Scientist: What surface does this minibinder cover?

Colleague: A row of strands and the neighbouring loops on a Propionibacterium freudenreichii protein related to MCBG, the microcin resistance protein. The surface mixes acidic side chains with exposed hydrophobic ones. Every structure and binding outcome here is computed, with nothing measured.

Scientist: The target sequence is MTAIQELLHPDGNALSDQTLSGSAPGVLITEADLQDCHFEAVNLEGATLKSSALEDCDFHECNLANAQLVGTVFTRCRFVDCKLVGADWSRAGLSLLPPVTITFERCILDYASLSRVNFSRARFIDCSMRDTDFTDANLSKATLGNCELTGARFHGRTCARPTCVARADTSSIPATTRPAA

The 94-residue starting binder, our first template, is DEEVKEEVKEALKILKKYAKEAYKNGDIDEEEYAFIMKKLDEIEENIDRLDEKALYNLELAYFTLAKALRKKGKPEKVKKVVRVYLGIYPKINN

The two are predicted to dock like this:
Amino acid sequence: MTAIQELLHPDGNALSDQTLSGSAPGVLITEADLQDCHFEAVNLEGATLKSSALEDCDFHECNLANAQLVGTVFTRCRFVDCKLVGADWSRAGLSLLPPVTITFERCILDYASLSRVNFSRARFIDCSMRDTDFTDANLSKATLGNCELTGARFHGRTCARPTCVARADTSSIPATTRPAA
Amino acid sequence: DEEVKEEVKEALKILKKYAKEAYKNGDIDEEEYAFIMKKLDEIEENIDRLDEKALYNLELAYFTLAKALRKKGKPEKVKKVVRVYLGIYPKINN
Repeated sequence: MTAIQELLHPDGNALSDQTLSGSAPGVLITEADLQDCHFEAVNLEGATLKSSALEDCDFHECNLANAQLVGTVFTRCRFVDCKLVGADWSRAGLSLLPPVTITFERCILDYASLSRVNFSRARFIDCSMRDTDFTDANLSKATLGNCELTGARFHGRTCARPTCVARADTSSIPATTRPAA
Repeated sequence: DEEVKEEVKEALKILKKYAKEAYKNGDIDEEEYAFIMKKLDEIEENIDRLDEKALYNLELAYFTLAKALRKKGKPEKVKKVVRVYLGIYPKINN
């Protein structure tokens, strides 16, 4: 296991095939270059991940609440059982390389900003996304299965039902509508 | 718009330079070099239409070059390529 603090050093922030652990809330990580890395129960609450590239990385049971992802591009990354409450993805990028842009499984994305991000072919499975901002996001061919969407915004519209859950694979979500189950 | 196009053109020039250097140094072969240059040329030829296709071509060129440089153990060259890629990604991805 590699300590998460290694990402704070410019000469230690290019890692491949490592498992990262530990706690570094509120830190600034800049120009990290990660491939095939696993984040296990890592606490990055309130951290800023700036100008970084993460490729084929998995996050398991991590806390990224209120994290900021400025100029960072994710390629085929997967988040499982993660806390992403209030995380700001609006200045992040997602690689369009097939088969998926990003996967979230059993994550809490409540109050997160996902606005203006290209989530085409993204997968959101068993996620909570209360009051999540999807304004101007591209959700073409995205899958939203068994998700809580109460208060989520799509192109200036708000999900009206308290447990607004879409349980279906969908080819697209127009900004003004939710996918049918 | 015009400023964005000029910034993208400059970044493409820098990526082409890195690909040429990698080819000269034997870090990529002729097929990899031709592929990278073709993808970058396609973006430049369609500079008035910086859309998802342009971003996809950028990613193919970037990943081909970066993967080869990582295999050759060239981390400082990889960092340069990653910086250019991340710098122009948001300009193409709106």

What do the edits Y18L and V82T do to it?

Colleague: The design is an equally good predicted binder, more or less, so the template stays. Binder position 18, in helix 1, has no lasting target contact either way. In helix 4, Thr82 only grazes the target's Asp33 and Ala53, as the similarly sized valine does.

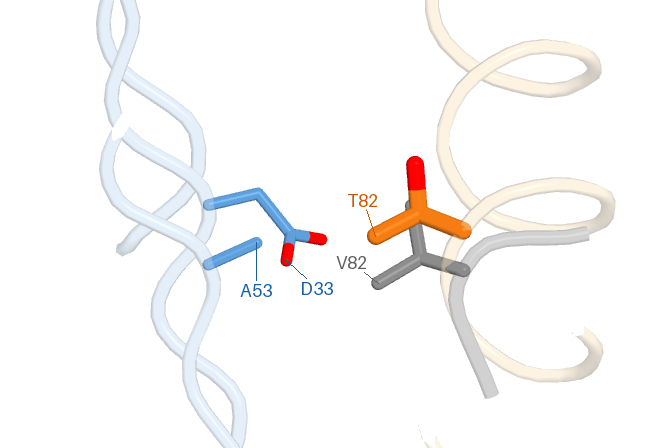
V82T beside target Asp33 and Ala53, with the old side chain gray, the new one orange and target residues blue. Throughout, dashed lines are the polar contacts of just the one model drawn; the text goes by what most predictions agree on, which may be fewer bonds.

Scientist: What about E52K, R83Y, Y85E and L86R?

Colleague: That is a far poorer predicted binder, with no reliable placement on the target. In the template, Glu52 hydrogen-bonds to target Asn118 and Asn138, Arg83 forms a salt bridge with target Glu31, and Tyr85 and Leu86 rest against target Val73. Putting charges on that hydrophobic contact while removing the bridge probably hurts, though no edit is isolated.

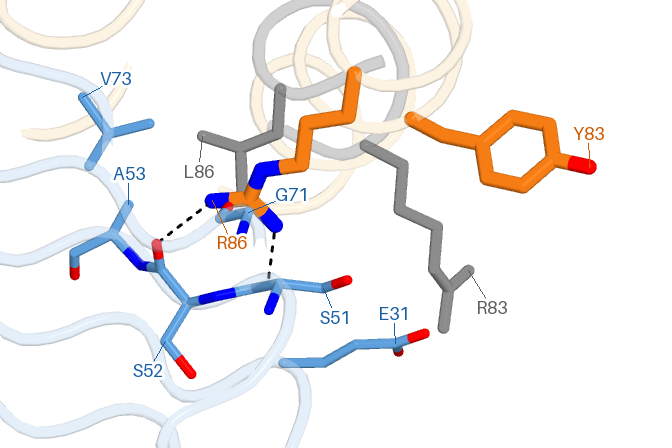
L86R and R83Y with target Glu31, Ser51, Ser52 and Val73.

Scientist: And L55I with R70N, both in helix 3?

Colleague: They make a much poorer predicted binder, whose position is uncertain. The template's Leu55 lies against target Leu96, while its Arg70 pairs with target Asp33 and Glu55 and hydrogen-bonds to Gln35. Asparagine lacks the charge and reach for those acids, and isoleucine's different branching may also matter.

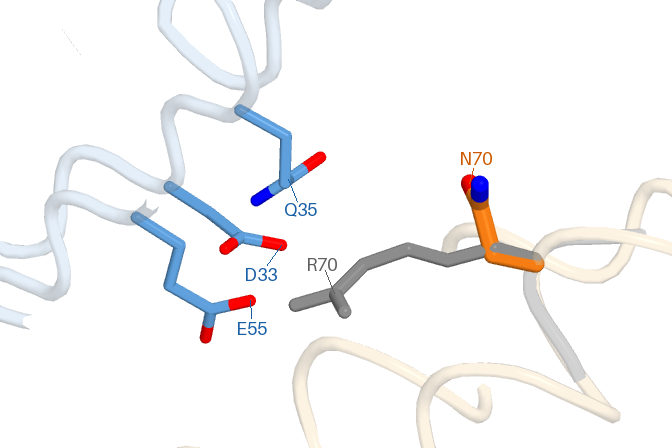
R70N laid onto the template's pose, near target Asp33, Gln35 and Glu55.

Scientist: How do E6K and E59D fare?

Colleague: This design is a better predicted binder and becomes the template. Binder position 6 makes no steady contact before or after. Asp59, in helix 3, keeps glutamate's hydrogen bonds to target Ser95 and the Leu96 backbone, and its packing against Ser95 and Leu97. The contacts therefore don't explain the gain.

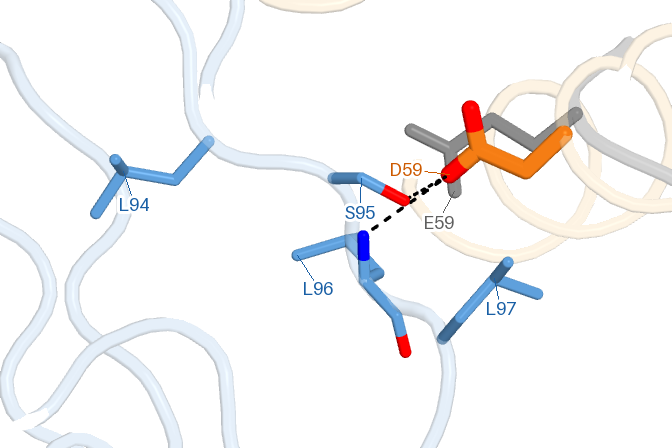
E59D beside target Ser95, Leu96 and Leu97.

Scientist: What happens with Y56W, F63Y, K79V and R83Y?

Colleague: The result is a far poorer predicted binder with no dependable pose. The template's Tyr56 touches target Leu97 and Pro98, its Phe63 touches target Glu55, Thr75 and Leu97, and its Lys79 just brushes target Pro10. Larger rings may fit badly, or losing the bridge from binder Arg83 to target Glu31 may be costly.

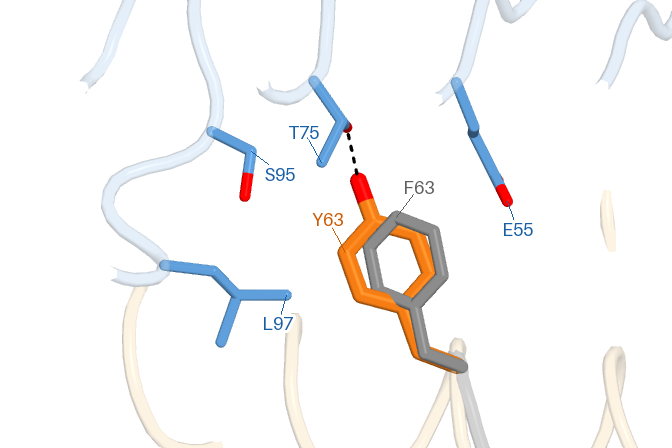
F63Y among target Glu55, Thr75, Ser95 and Leu97.

Scientist: And V82R with G87Y, in helix 4?

Colleague: A much poorer predicted binder. Where valine makes only glancing contact, binder Arg82 packs against target Asp33 and Ala53 and forms a salt bridge with Asp33. Binder position 87 stays out of steady contact. These contacts don't account for the drop, and an added salt bridge evidently guarantees nothing.

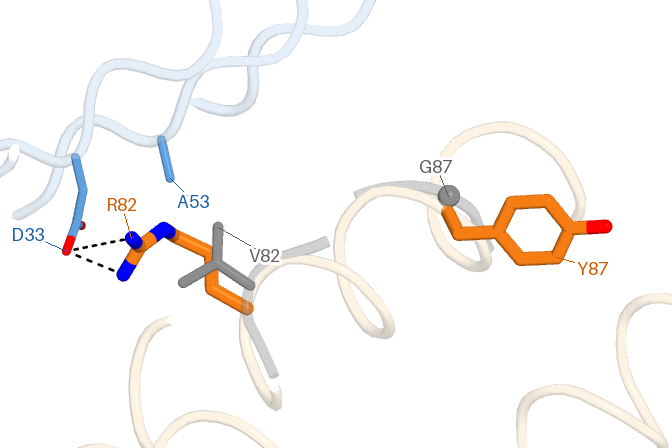
V82R and G87Y with target Asp33 and Ala53.

Scientist: What comes of Y56D, R83E, L86P and N93E?

Colleague: Together they give a far poorer predicted binder that cannot be placed reliably. The binder loses a ring against target Leu97 and Pro98, and its Glu83 would face target Glu31 with like charge. Proline may also distort helix 4 where leucine covers target Ser51, Ser52 and Val73. The template's Asn93 only skims target Asn118.

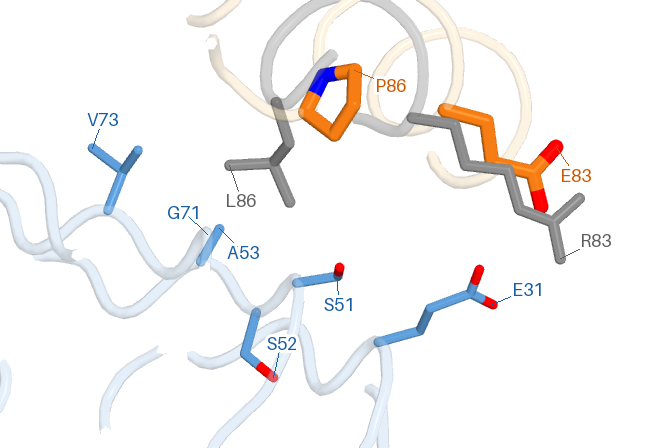
L86P and R83E laid onto the template's pose, near target Glu31, Ser51, Ser52 and Val73.

Scientist: How about R70T and R83L?

Colleague: This too is a much poorer predicted binder, without a clear pose. The template's Arg70 and Arg83 form salt bridges with target Asp33 and Glu31 respectively. Both replacements are short and neutral, which suggests that these acids favor long, positive partners.

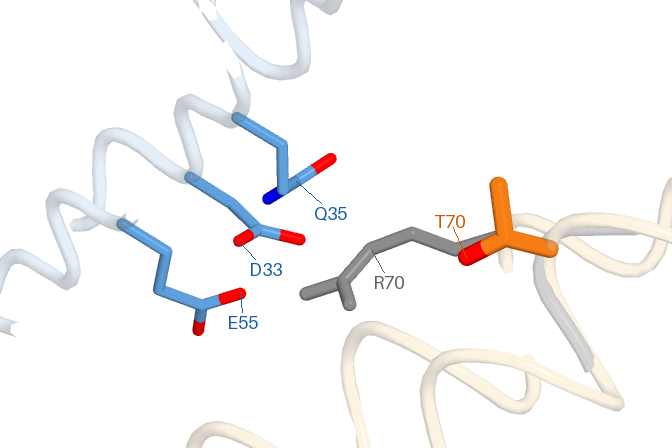
R70T laid onto the template's pose, near target Asp33, Gln35 and Glu55.

Scientist: What do D59E, G87Y and P90A give?

Colleague: A better predicted binder, and all three edits enter the template. Binder Glu59 holds the same loop contacts, and positions 87 and 90 have no steady contact before or after. Elsewhere, binder Tyr56 gains target Leu96 and binder Asn93 bonds to the backbone of target Ala92, while binder Leu55 and Tyr85 lose their packing. Removing proline may let helix 4 settle differently. Tyr87 is tolerated here, so suspicion for the earlier drop falls on V82R.

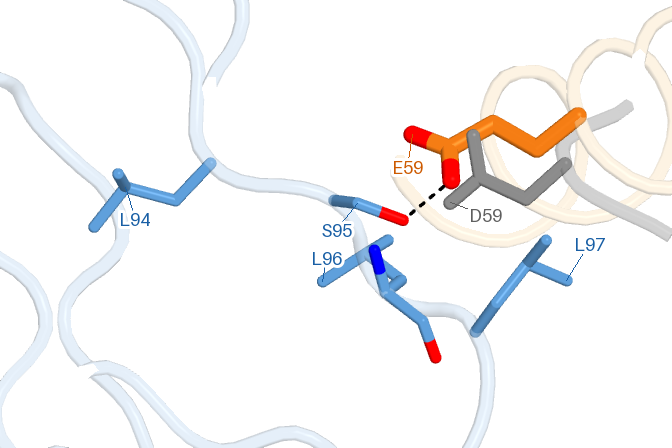
D59E beside target Ser95, Leu96 and Leu97.

Scientist: And Y62Q, R70G and L86F?

Colleague: The design is a far poorer predicted binder, with its placement unresolved. The template's Tyr62 hardly reaches target Asp33, but glycine at 70 deletes the side chain holding target Asp33 and Gln35. Phenylalanine may also be too bulky for leucine's place against target Ser51, Ser52, Ala53 and Val73.

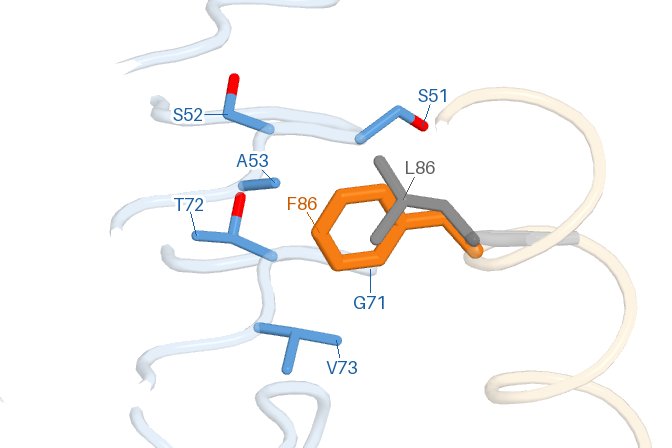
L86F laid onto the template's pose, near target Ser51, Ser52, Ala53 and Val73.

Scientist: What about E59F, L86H and N93K?

Colleague: Those yield a much poorer predicted binder and no trustworthy pose. Phenylalanine cannot make glutamate's hydrogen bonds to target Ser95 and the Leu96 backbone, and histidine is more polar than the leucine against target Val73. The bond from binder Asn93 to target Ala92 is also at risk. Any of these could contribute.

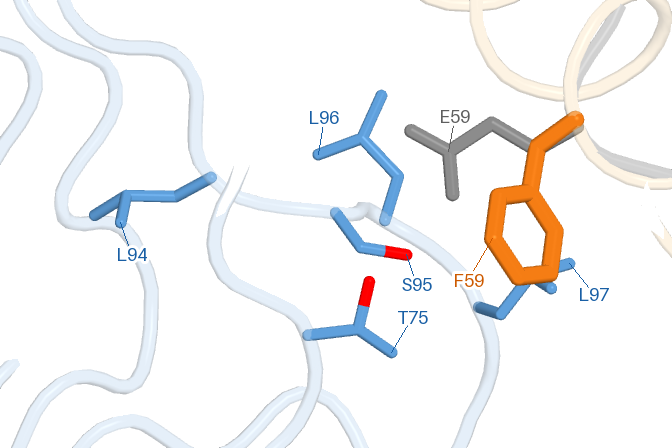
E59F laid onto the template's pose, near target Ser95, Leu96 and Leu97.

Scientist: What does E59D do alone?

Colleague: It makes a better predicted binder, which becomes the template. Binder Asp59 retains the hydrogen bonds to target Ser95 and the Leu96 backbone, along with the packing. This time the credit belongs to aspartate. The contacts don't show why, but a shorter side chain may give up less freedom when it holds the loop.

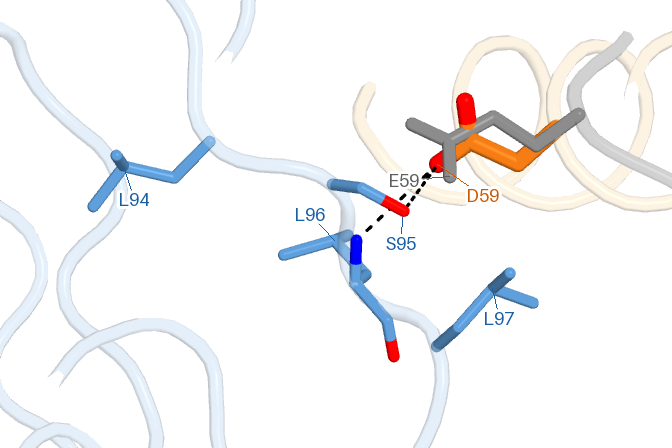
E59D with target Leu94, Ser95, Leu96 and Leu97.

Scientist: How do L60F and N93W turn out?

Colleague: The pair produces a far poorer predicted binder. Binder Phe60 touches target Leu97, as leucine does. Binder Trp93 trades the backbone bond with target Ala92 for one with Arg116, and lies against target Val117 and Asn118. Meanwhile binder Glu52, Tyr56 and Leu86 lose contact with target Asn118, Leu97 and Ala53 respectively. The added bulk may push the existing interface out of place.

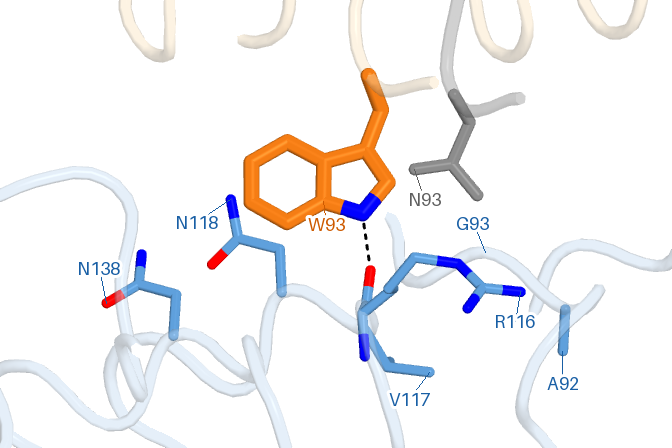
N93W among target Ala92, Arg116, Val117 and Asn118.

Scientist: And F63Y with R83Q?

Colleague: That design is a poorer predicted binder. Binder Tyr63 keeps target Glu55 and Leu97 but loses Thr75. Binder Gln83 still touches target Glu31, but has no charge for a salt bridge. Either loss could be responsible.

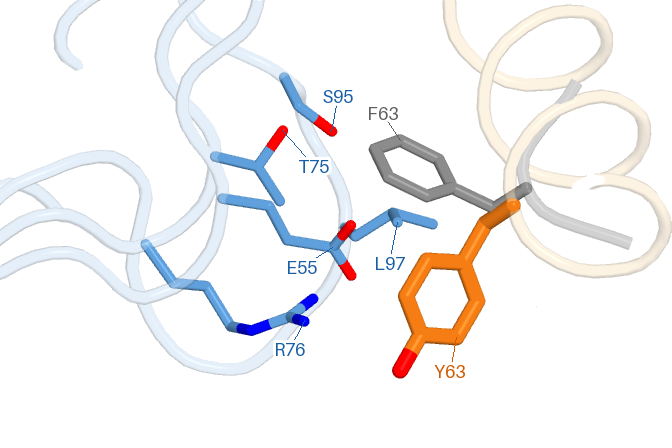
F63Y near target Glu55, Thr75, Arg76 and Leu97.

Scientist: What follows from E52I, F63R, L86V and Y89L?

Colleague: A much poorer predicted binder, with no convincing pose. The template's Tyr89 lies against target Val73 and Gly93 and hydrogen-bonds to the Leu94 backbone. Leucine there and isoleucine at 52 have no side-chain hydrogen bonding, valine shortens the reach at 86, and arginine replaces the ring against target Leu97. Several anchors probably suffer at once.

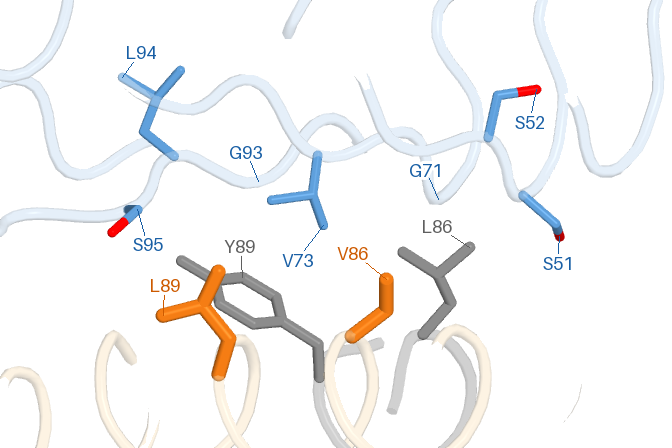
L86V and Y89L with target Ser51, Ser52, Val73, Gly93 and Leu94.

Scientist: What about N25D, F63D, V78S and V82T?

Colleague: This is a better predicted binder, and the edits pass into the template. Binder Asp63 keeps target Leu97 and gains a salt bridge with Arg76, though it sits near the like-charged Glu55. Binder Ser78 and Thr82 both hydrogen-bond to target Asp33, which the valines only graze, while binder Arg70 gives up that partner. Binder Tyr85 regains target Val73, binder Lys67 comes close to the like-charged target Arg76, and binder position 25 still has no steady contact. The new polar pairings plausibly outweigh the repulsions, but no edit is isolated, and V82T with Y18L brings no gain.

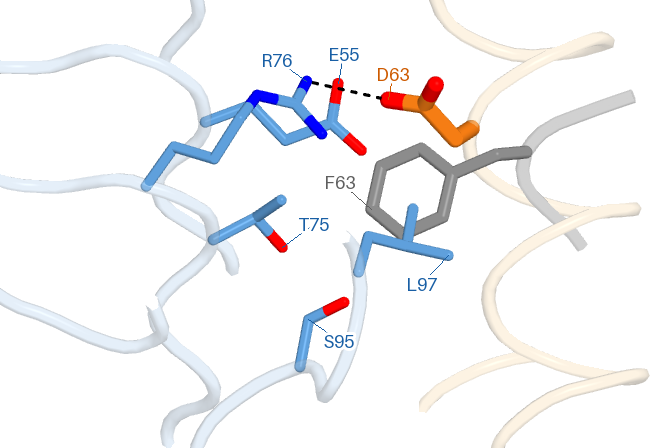
F63D among target Glu55, Thr75, Arg76 and Leu97.

Scientist: Which design is best overall?

Colleague: That one, a far better predicted binder than the start, with a confidently modelled interface. It carries E6K, N25D, E59D, F63D, V78S, V82T, G87Y and P90A.

Its sequence is DEEVKKEVKEALKILKKYAKEAYKDGDIDEEEYAFIMKKLDEIEENIDRLDEKALYNLDLAYDTLAKALRKKGKPEKSKKVTRVYLYIYAKINN

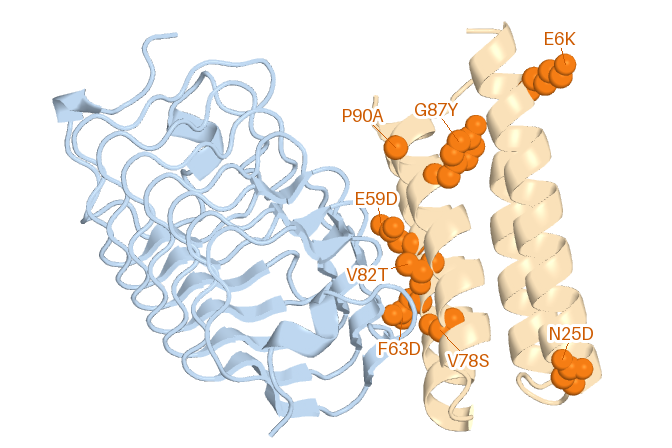
The final complex, with the target pale blue, the binder pale orange and side chains that differ from the start as orange spheres.

Scientist: So what does this target want from a binder?

Colleague: The predictions favor two helices that match its chemistry patch by patch. At the target's Ser95 to Leu97 loop, they favor a short acid at binder position 59, the only edit tested alone, with Glu52, Tyr56 and Leu60 packing nearby. Around target Val73, they favor binder Leu86 flanked by Tyr85 and Tyr89.

For the charged surface, the best model pairs binder Arg83 with target Glu31, binder Arg70 with target Gln35 and Asp36, and binder Asp63 with target Arg76. Small hydroxyl side chains at binder 78 and 82 meet target Asp33, and binder Lys79 hydrogen-bonds to target Asn13 and nearby backbone.

The warnings all come from combined edits, but the predictions favor keeping both arginines and Leu86, and avoiding arginine at 82 or added bulk at 60 and 93, even when it brings new contacts.